The starting design was a 91-residue minibinder against a Pseudomonadota acyl-CoA thioester hydrolase. All structures and binding outcomes here were predicted by computer, not measured.

Target sequence: MALIDVPAPLVAPDASVEEAWIDYNGHMNVAYYIVLFDRGTDHAFDHLDIGGAYRAREGCSFFTVESRTSYVRELTLGDSVTTSMQIIDHDDKRLHTFQEMHHATDGFLAATLETLFLHIDMDARKAVPWSGDVDERIRAAVSAHRALPRPERLGRAIGIPR

Starting design: MKVEDVLDLLKENFPDDAKLIKEVLEEVLGVKKKEDYELGLNVDIRKDGDKYSALVAIAIIDKKGNPKVLLFEIEGTKEQIEKLEKFLESN

Backbone model:
């Protein structure tokens, strides 16, 4: 029997809202929520060895195919946030993830990002299955993360509640 | 299903693994009550070539108050793992 240490969820270091990100309403512009989520993705993918080092070594990368963002609460200058990622599901070439952004001090949920990624061979410019070693890492992460409570906003469609 | 139910299930065919999982949980949790620590549980069956295993994920609140997942891989024979799989499917 082996104990596998899998961080769950995958938590990024705190980040502070920067002055350049503030719009004329005194709130963080929605584009910079995506910047912070992208940094969270980079952190998580580096931990799973499917990020930049993987790209440089194997010539493959994960491209966003579809995403859905929920903006729950505004952020202002001086706020600090953290993001966390759960790996929700996968097949042989797709990865389904869910990120939450929380205010680092007050703990409130600020935003969520649900993403579908596709594994691409950068030289061939096509979607390809990942290797057995990558599959092992992803399966371990999904198995571990399935023990966590499912995110409340997972799988929501955009629409007017009726 | 609770962690205790999974440990009881494992005792019959995987007694050394069940004992080790229990020991690791006790070390990580310290003196917490079991019901206060459990966030969730997931068991996945893995069949990779001629290797058969179960991935047991236990999500907990550790003694520092932080969420953590312990992932255990239990190897067995085809018969042992398929018996476990059938039992899990019936529950």
């Amino acid at each position: 029997m082996a104990l596998i240490d899998v961080p769950a969820p995958l938590v990024a270091p705190d980040a502070s809202v920067e002055e350049a990100w503030i719009d004329y309403n005194g709130h963080m512009n929605v584009a910079y929520y995506i910047v912070l989520f992208d940094r969270g993705t980079d952190h998580a993918f580096d931990h799973l060895d499917i990020g930049g080092a993987y790209r440089a070594r194997e010539g493959c990368s994960f491209f966003t195919v579809e995403s859905r963002t929920s903006y729950v609460r505004e952020l202002t200058l001086g706020d600090s946030v953290t993001t966390s990622m759960q790996i929700i599901d996968h097949d042989d070439k797709r990865l389904h993830t869910f990120q939450e952004m929380h205010h680092a001090t007050d703990g409130f949920l600020a935003a969520t990002l649900e993403t579908l990624f596709l594994h691409i061979d950068m030289d061939a410019r096509k979607a390809v299955p990942w290797s057995g070693d990558v599959d092992e890492r992803i399966r371990a992460a999904v198995s571990a993360h399935r023990a966590l409570p499912r995110p409340e906003r997972l799988g929501r469609a955009i629409g007017i509640p009726r | 299903m609770k962690v205790e139910d999974v440990l009881d299930l494992l005792k019959e065919n995987f007694p050394d693994d069940a004992k080790l999982i229990k020991e690791v949980l006790e070390e990580v949790l310290g003196v917490k009550k079991k019901e206060d620590y459990e966030l969730g549980l997931n068991v996945d069956i893995r069949k990779d070539g001629d290797k058969y295993s179960a991935l047991v994920a236990i999500a907990i609140i550790d003694k520092k108050g932080n969420p953590k997942v312990l992932l255990f891989e239990i190897e067995g024979t085809k018969e042992q793992i398929e018996k476990l799989e059938k039992f899990l499917e019936s529950n």

The binder's three-stranded sheet lay across a target helix spanning Glu136 to Ala147. Its first strand supplied polar contacts, and its second packed against the helix. The third paired with the target's N-terminal strand through backbone hydrogen bonds at target Ala2 and Ile4, while the binder's second helix covered target Met1. All mutations were in the binder.

## Variant 1: Asn42→His

The Asn42→His variant was predicted to bind less tightly than the starting design. Asn42, on the first strand, had hydrogen-bonded to the backbone of target Ser143 and packed against Arg146 and Ala147. Histidine kept the packing but lost the bond, probably because its ring could not match the amide's geometry.

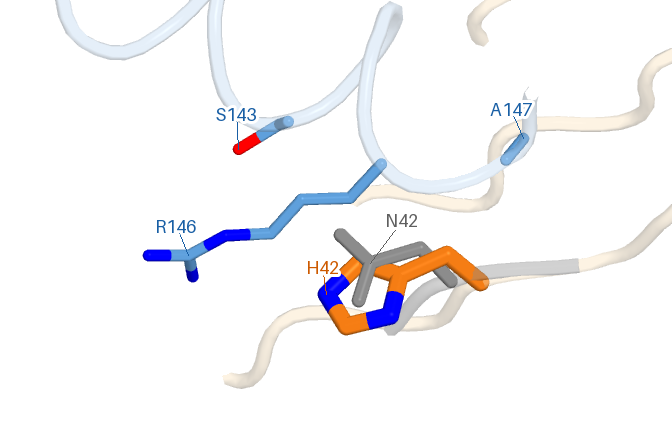
Asn42→His beside target Ser143, Arg146 and Ala147, with the old side chain gray, the new one orange and target residues blue. The close-ups each come from a single predicted structure, whose polar contacts are dashed; a bond that most other predictions lack is treated as absent in the text.

## Variant 2: Val69→Tyr

With Val69→Tyr, computed binding came out far weaker than for the starting design. Val69, on the third strand, had nestled among target Ala8, Ala144 and Leu148. The variant had no reliable placement, suggesting that this nonpolar spot was too small for an aromatic ring.

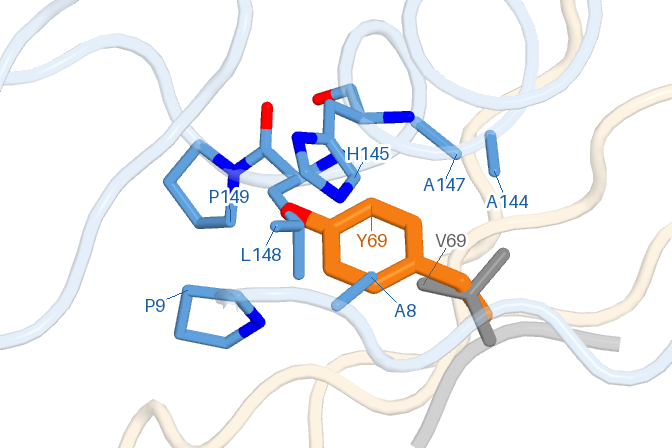
Val69→Tyr laid onto the earlier pose, near target Ala8, Ala144 and Leu148.

## Variant 3: Asp17→Gln + Gly40→Tyr

Modelling Asp17→Gln + Gly40→Tyr suggested better binding than the starting design. Gln17, on the second helix, packed against target Met1 as aspartate had. On the first strand, Gly40 had only grazed target Ala147, whereas tyrosine reached Pro149. Binder Pro67 also gained contact with target Leu148, while binder Ala59 lost it. Aromatic packing on proline may have helped, but neither mutation was tested alone. Both were carried forward.

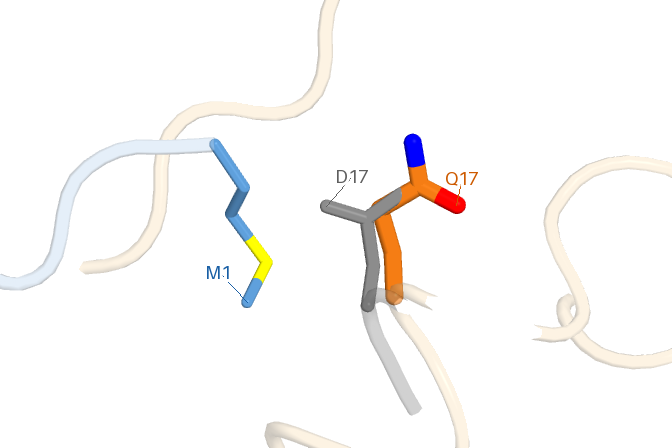
Asp17→Gln beside target Met1.

## Variant 4: Pro67→Arg

For Pro67→Arg, the predicted effect on binding was unfavorable against the best design so far. Arginine kept the third-strand proline's contact with target Leu148 and added Pro9, while binder Ile61 reached target Pro149. These extra contacts did not explain the decline; losing proline's rigidity may have mattered.

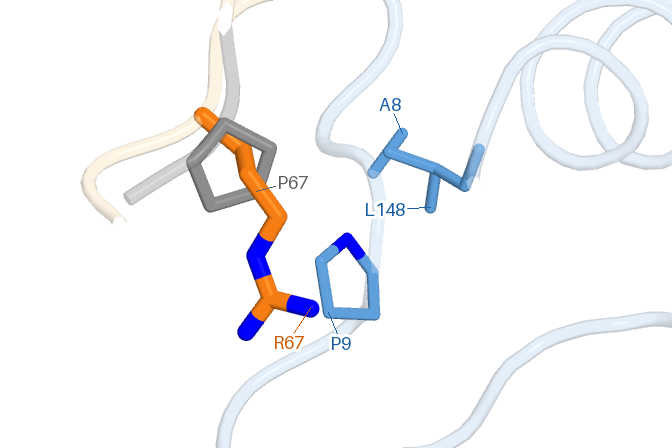
Pro67→Arg near target Ala8, Pro9 and Leu148.

## Variant 5: Lys68→Glu

With Lys68→Glu, the binder was expected to bind more strongly than the best design so far. Neither side chain at this third-strand position touched the target consistently, so contacts offered no explanation. Glu68 was kept.

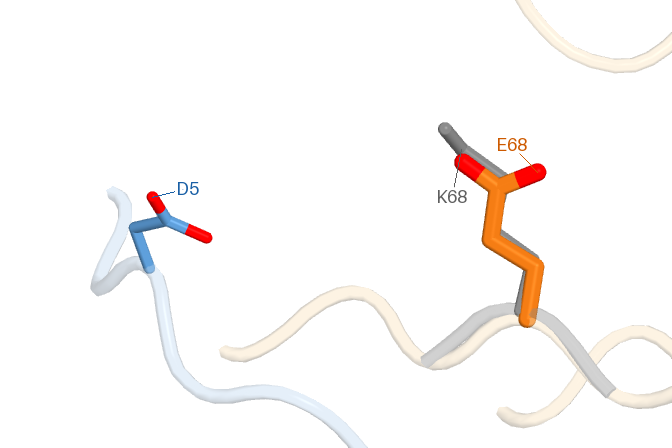
Lys68→Glu with target Asp5.

## Variant 6: Leu71→Tyr + Glu73→Arg

Predicted affinity for Leu71→Tyr + Glu73→Arg was far lower than for the best design so far. Both third-strand positions had made backbone hydrogen bonds, Leu71 to target Ile4 and Glu73 to target Ala2. Leucine also packed among target Ile4, Val6, Ala140, Ser143 and Ala144. The variant could not be placed with confidence. Tyrosine may have crowded that pocket, though arginine's share was unknown.

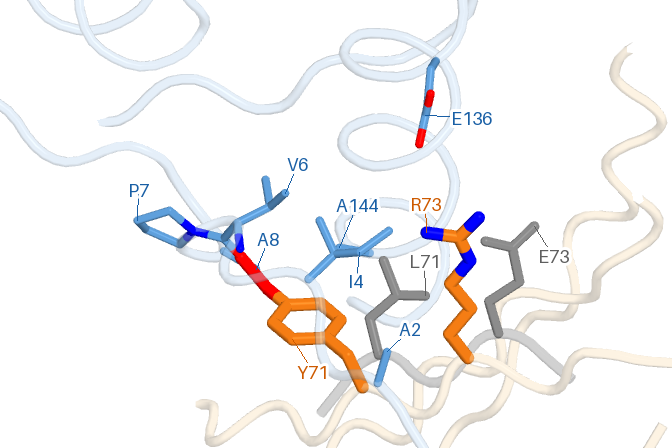
Leu71→Tyr + Glu73→Arg near target Ala2, Ile4, Val6, Glu136 and Ala144.

## Variant 7: Leu41→Arg + Leu71→Phe

The Leu41→Arg + Leu71→Phe variant was predicted to bind much less tightly than the best design so far. Leu41, on the first strand, had only brushed target Ala147, while Leu71 sat between the target's strand and helix. No dependable complex emerged. A ring at 71 was again suspect, but the new charge at 41 could also have been disruptive.

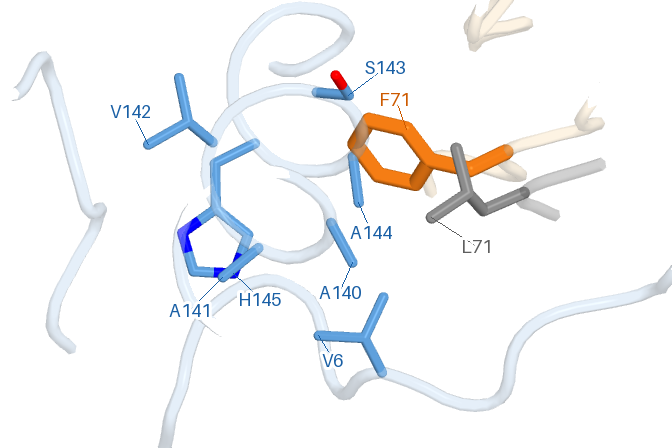
Leu71→Phe laid onto the earlier pose, near target Val6, Ala140, Ser143 and Ala144.

## Variant 8: Leu71→Ser

With Leu71→Ser, modelled binding came out far weaker than for the best design so far. Serine retained the backbone bond and packing with target Ile4 but lost Val6, Ala140, Ser143 and Ala144. Strand pairing alone was apparently insufficient without a nonpolar side chain bridging to the helix.

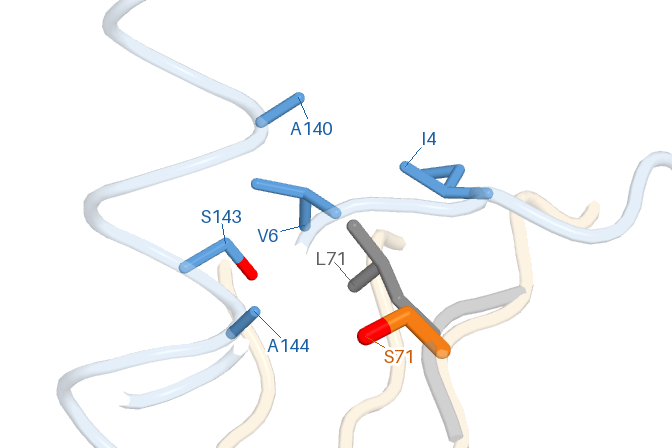
Leu71→Ser among target Ile4, Val6, Ala140, Ser143 and Ala144.

## Variant 9: Asn42→His

Modelling Asn42→His again, now on the best design so far, suggested poorer binding. Histidine still packed against target Arg146 and Ala147 without bonding to the Ser143 backbone. A new contact between binder Pro67 and target Pro9 evidently did not compensate.

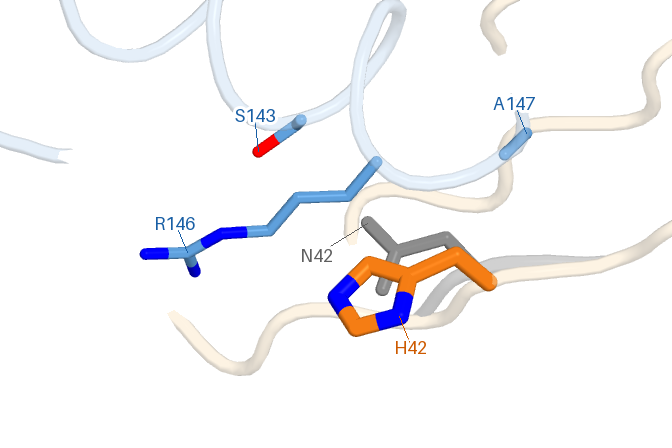
Asn42→His beside target Ser143, Arg146 and Ala147.

## Variant 10: Asp44→Lys

The prediction for Asp44→Lys was strongly unfavorable relative to the best design so far. Asp44, on the first strand, had hydrogen-bonded to target Ser143 and formed a salt bridge with Arg146. The variant's position was uncertain, plausibly because lysine replaced that attraction with repulsion.

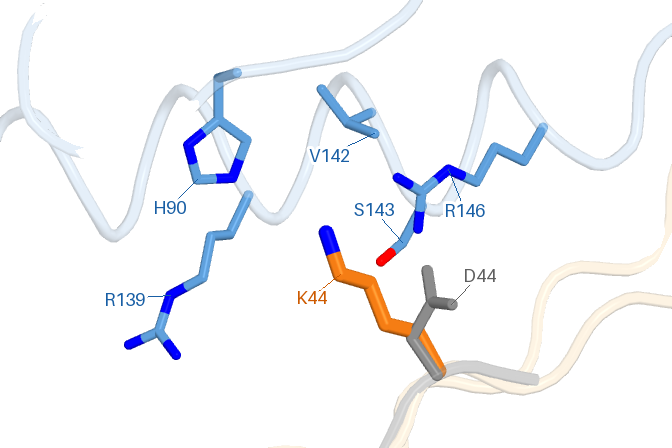
Asp44→Lys laid onto the earlier pose, near target Arg139, Ser143 and Arg146.

## Variant 11: Ala59→Leu + Leu71→Gly

With Ala59→Leu + Leu71→Gly, the binder was expected to bind far less strongly than the best design so far. Ala59, on the second strand, had rested on target Ala147, and Leu71 had filled the pocket by target Ile4. No trustworthy arrangement was found. Given the serine result, glycine might have been enough to cause this, leaving the effect of Leu59 unresolved.

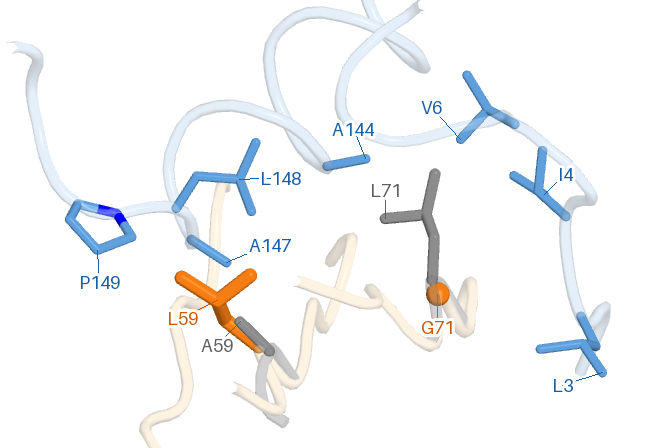
Ala59→Leu + Leu71→Gly laid onto the earlier pose, near target Ile4, Val6, Ala144, Ala147 and Leu148.

## Variant 12: Ile74→Glu

Computed affinity for Ile74→Glu was lower than for the best design so far. Ile74, on the third strand, had packed against target Met1. Glutamate made no lasting contact, and binder Gln17 and Ile21 lost Met1 too. The charge probably unsettled the methionine's nonpolar seat.

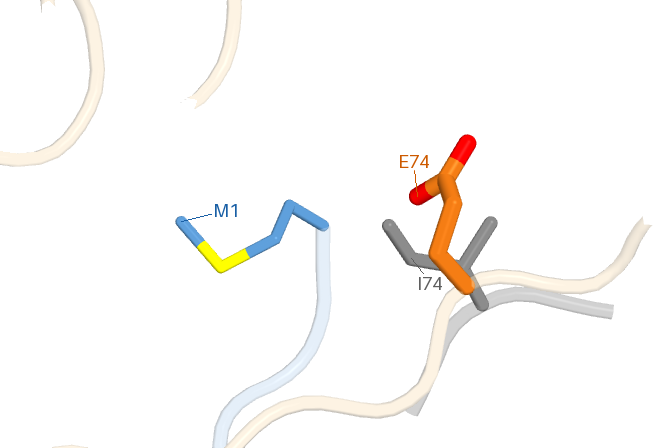
Ile74→Glu beside target Met1.

## Variant 13: Val69→Leu

The Val69→Leu variant was predicted to bind much less tightly than the best design so far. Valine's fit among target Ala8, Ala144 and Leu148 gave way to an uncertain placement. Leucine is also nonpolar, so size or shape was the likely problem, as with tyrosine.

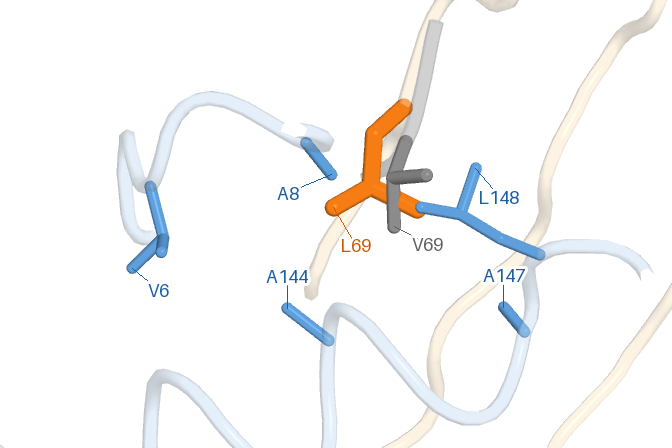
Val69→Leu near target Val6, Ala8, Ala144, Ala147 and Leu148.

## Variant 14: Asp44→Asn + Ala57→Val

With Asp44→Asn + Ala57→Val, modelled binding came out far weaker than for the best design so far, with no reliable complex. Asparagine removed the charge that had paired with target Arg146. Valine added bulk on the second strand, where Ala57 had met target Ala144. Either could have been responsible.

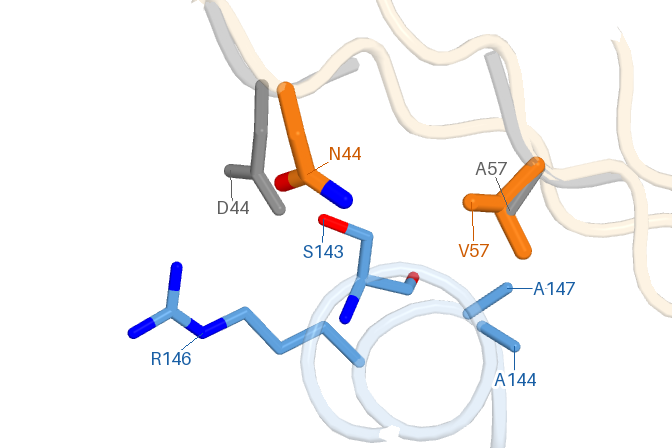
Asp44→Asn + Ala57→Val laid onto the earlier pose, near target Ser143, Ala144, Arg146 and Ala147.

## Variant 15: Leu20→Val + Asn42→Trp

Modelling Leu20→Val + Asn42→Trp suggested much poorer binding than the best design so far. Leu20, on the second helix, had touched target Met1, and Asn42 had bonded to the target's Ser143 backbone. The variant could not be confidently positioned. The histidine results cast suspicion on the bulkier tryptophan, although the mutations were not separated.

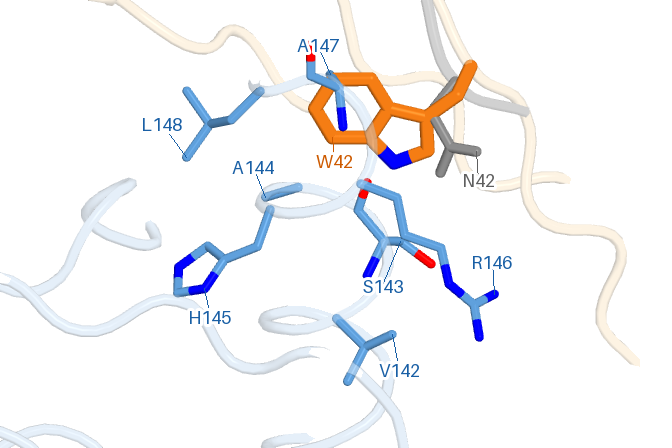
Asn42→Trp laid onto the earlier pose, near target Ser143, Arg146 and Ala147.

## Variant 16: Leu20→Asp

For Leu20→Asp, the predicted effect on binding was favorable against the best design so far. Aspartate packed against target Met1 as leucine had. Binder Gln17 gained a hydrogen bond to the Met1 backbone, while binder Ile74 lost contact with that residue. A polar neighbor may have helped reposition the target's N-terminus. Asp20 was kept.

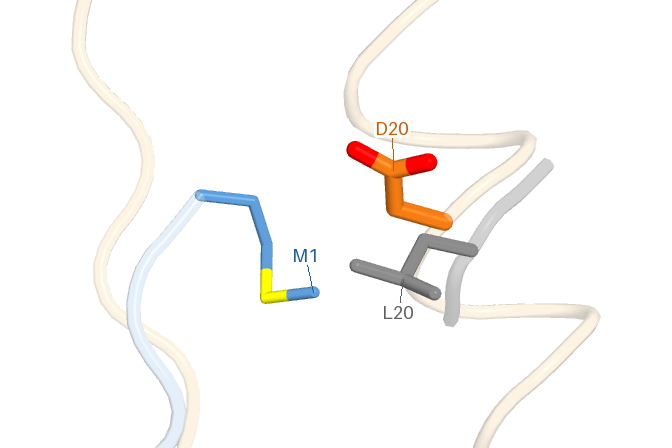
Leu20→Asp beside target Met1.

## What the predictions favored

The best design overall carried Asp17→Gln + Leu20→Asp + Gly40→Tyr + Lys68→Glu. It was predicted to bind far better than the starting design, with a confidently modelled interface.

Final design: MKVEDVLDLLKENFPDQAKDIKEVLEEVLGVKKKEDYELYLNVDIRKDGDKYSALVAIAIIDKKGNPEVLLFEIEGTKEQIEKLEKFLESN

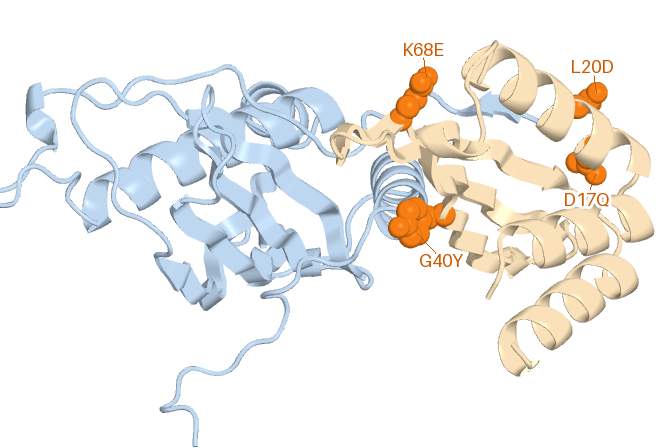
The final complex, with the target pale blue, the binder pale orange and side chains that differ from the start as orange spheres.

The predictions favored a binder strand paired with target Ala2 and Ile4, carrying closely fitted nonpolar side chains. Leu71 bridged the target's strand and helix, and Val69 fitted among target Ala8, Ala144 and Leu148. Along the helix, they favored an amide at binder position 42 for the Ser143 backbone and an acid at 44 for Arg146. Binder Arg46 paired with target Glu136, and small Ala57 and Ala59 lay against the helix, though none was varied alone.

Around target Met1, the preferred arrangement combined polar binder Gln17 and Asp20 with nonpolar Ile21 and Phe72. Tyr40 and Glu68 were retained without steady target contacts in the final model, so their roles were unclear.

The predictions argued against larger side chains at binder position 69, small ones at 71, rings at 42, lysine at 44, arginine at 67 and glutamate at 74. Aromatics at 71 also fared badly, but were tried only alongside other mutations.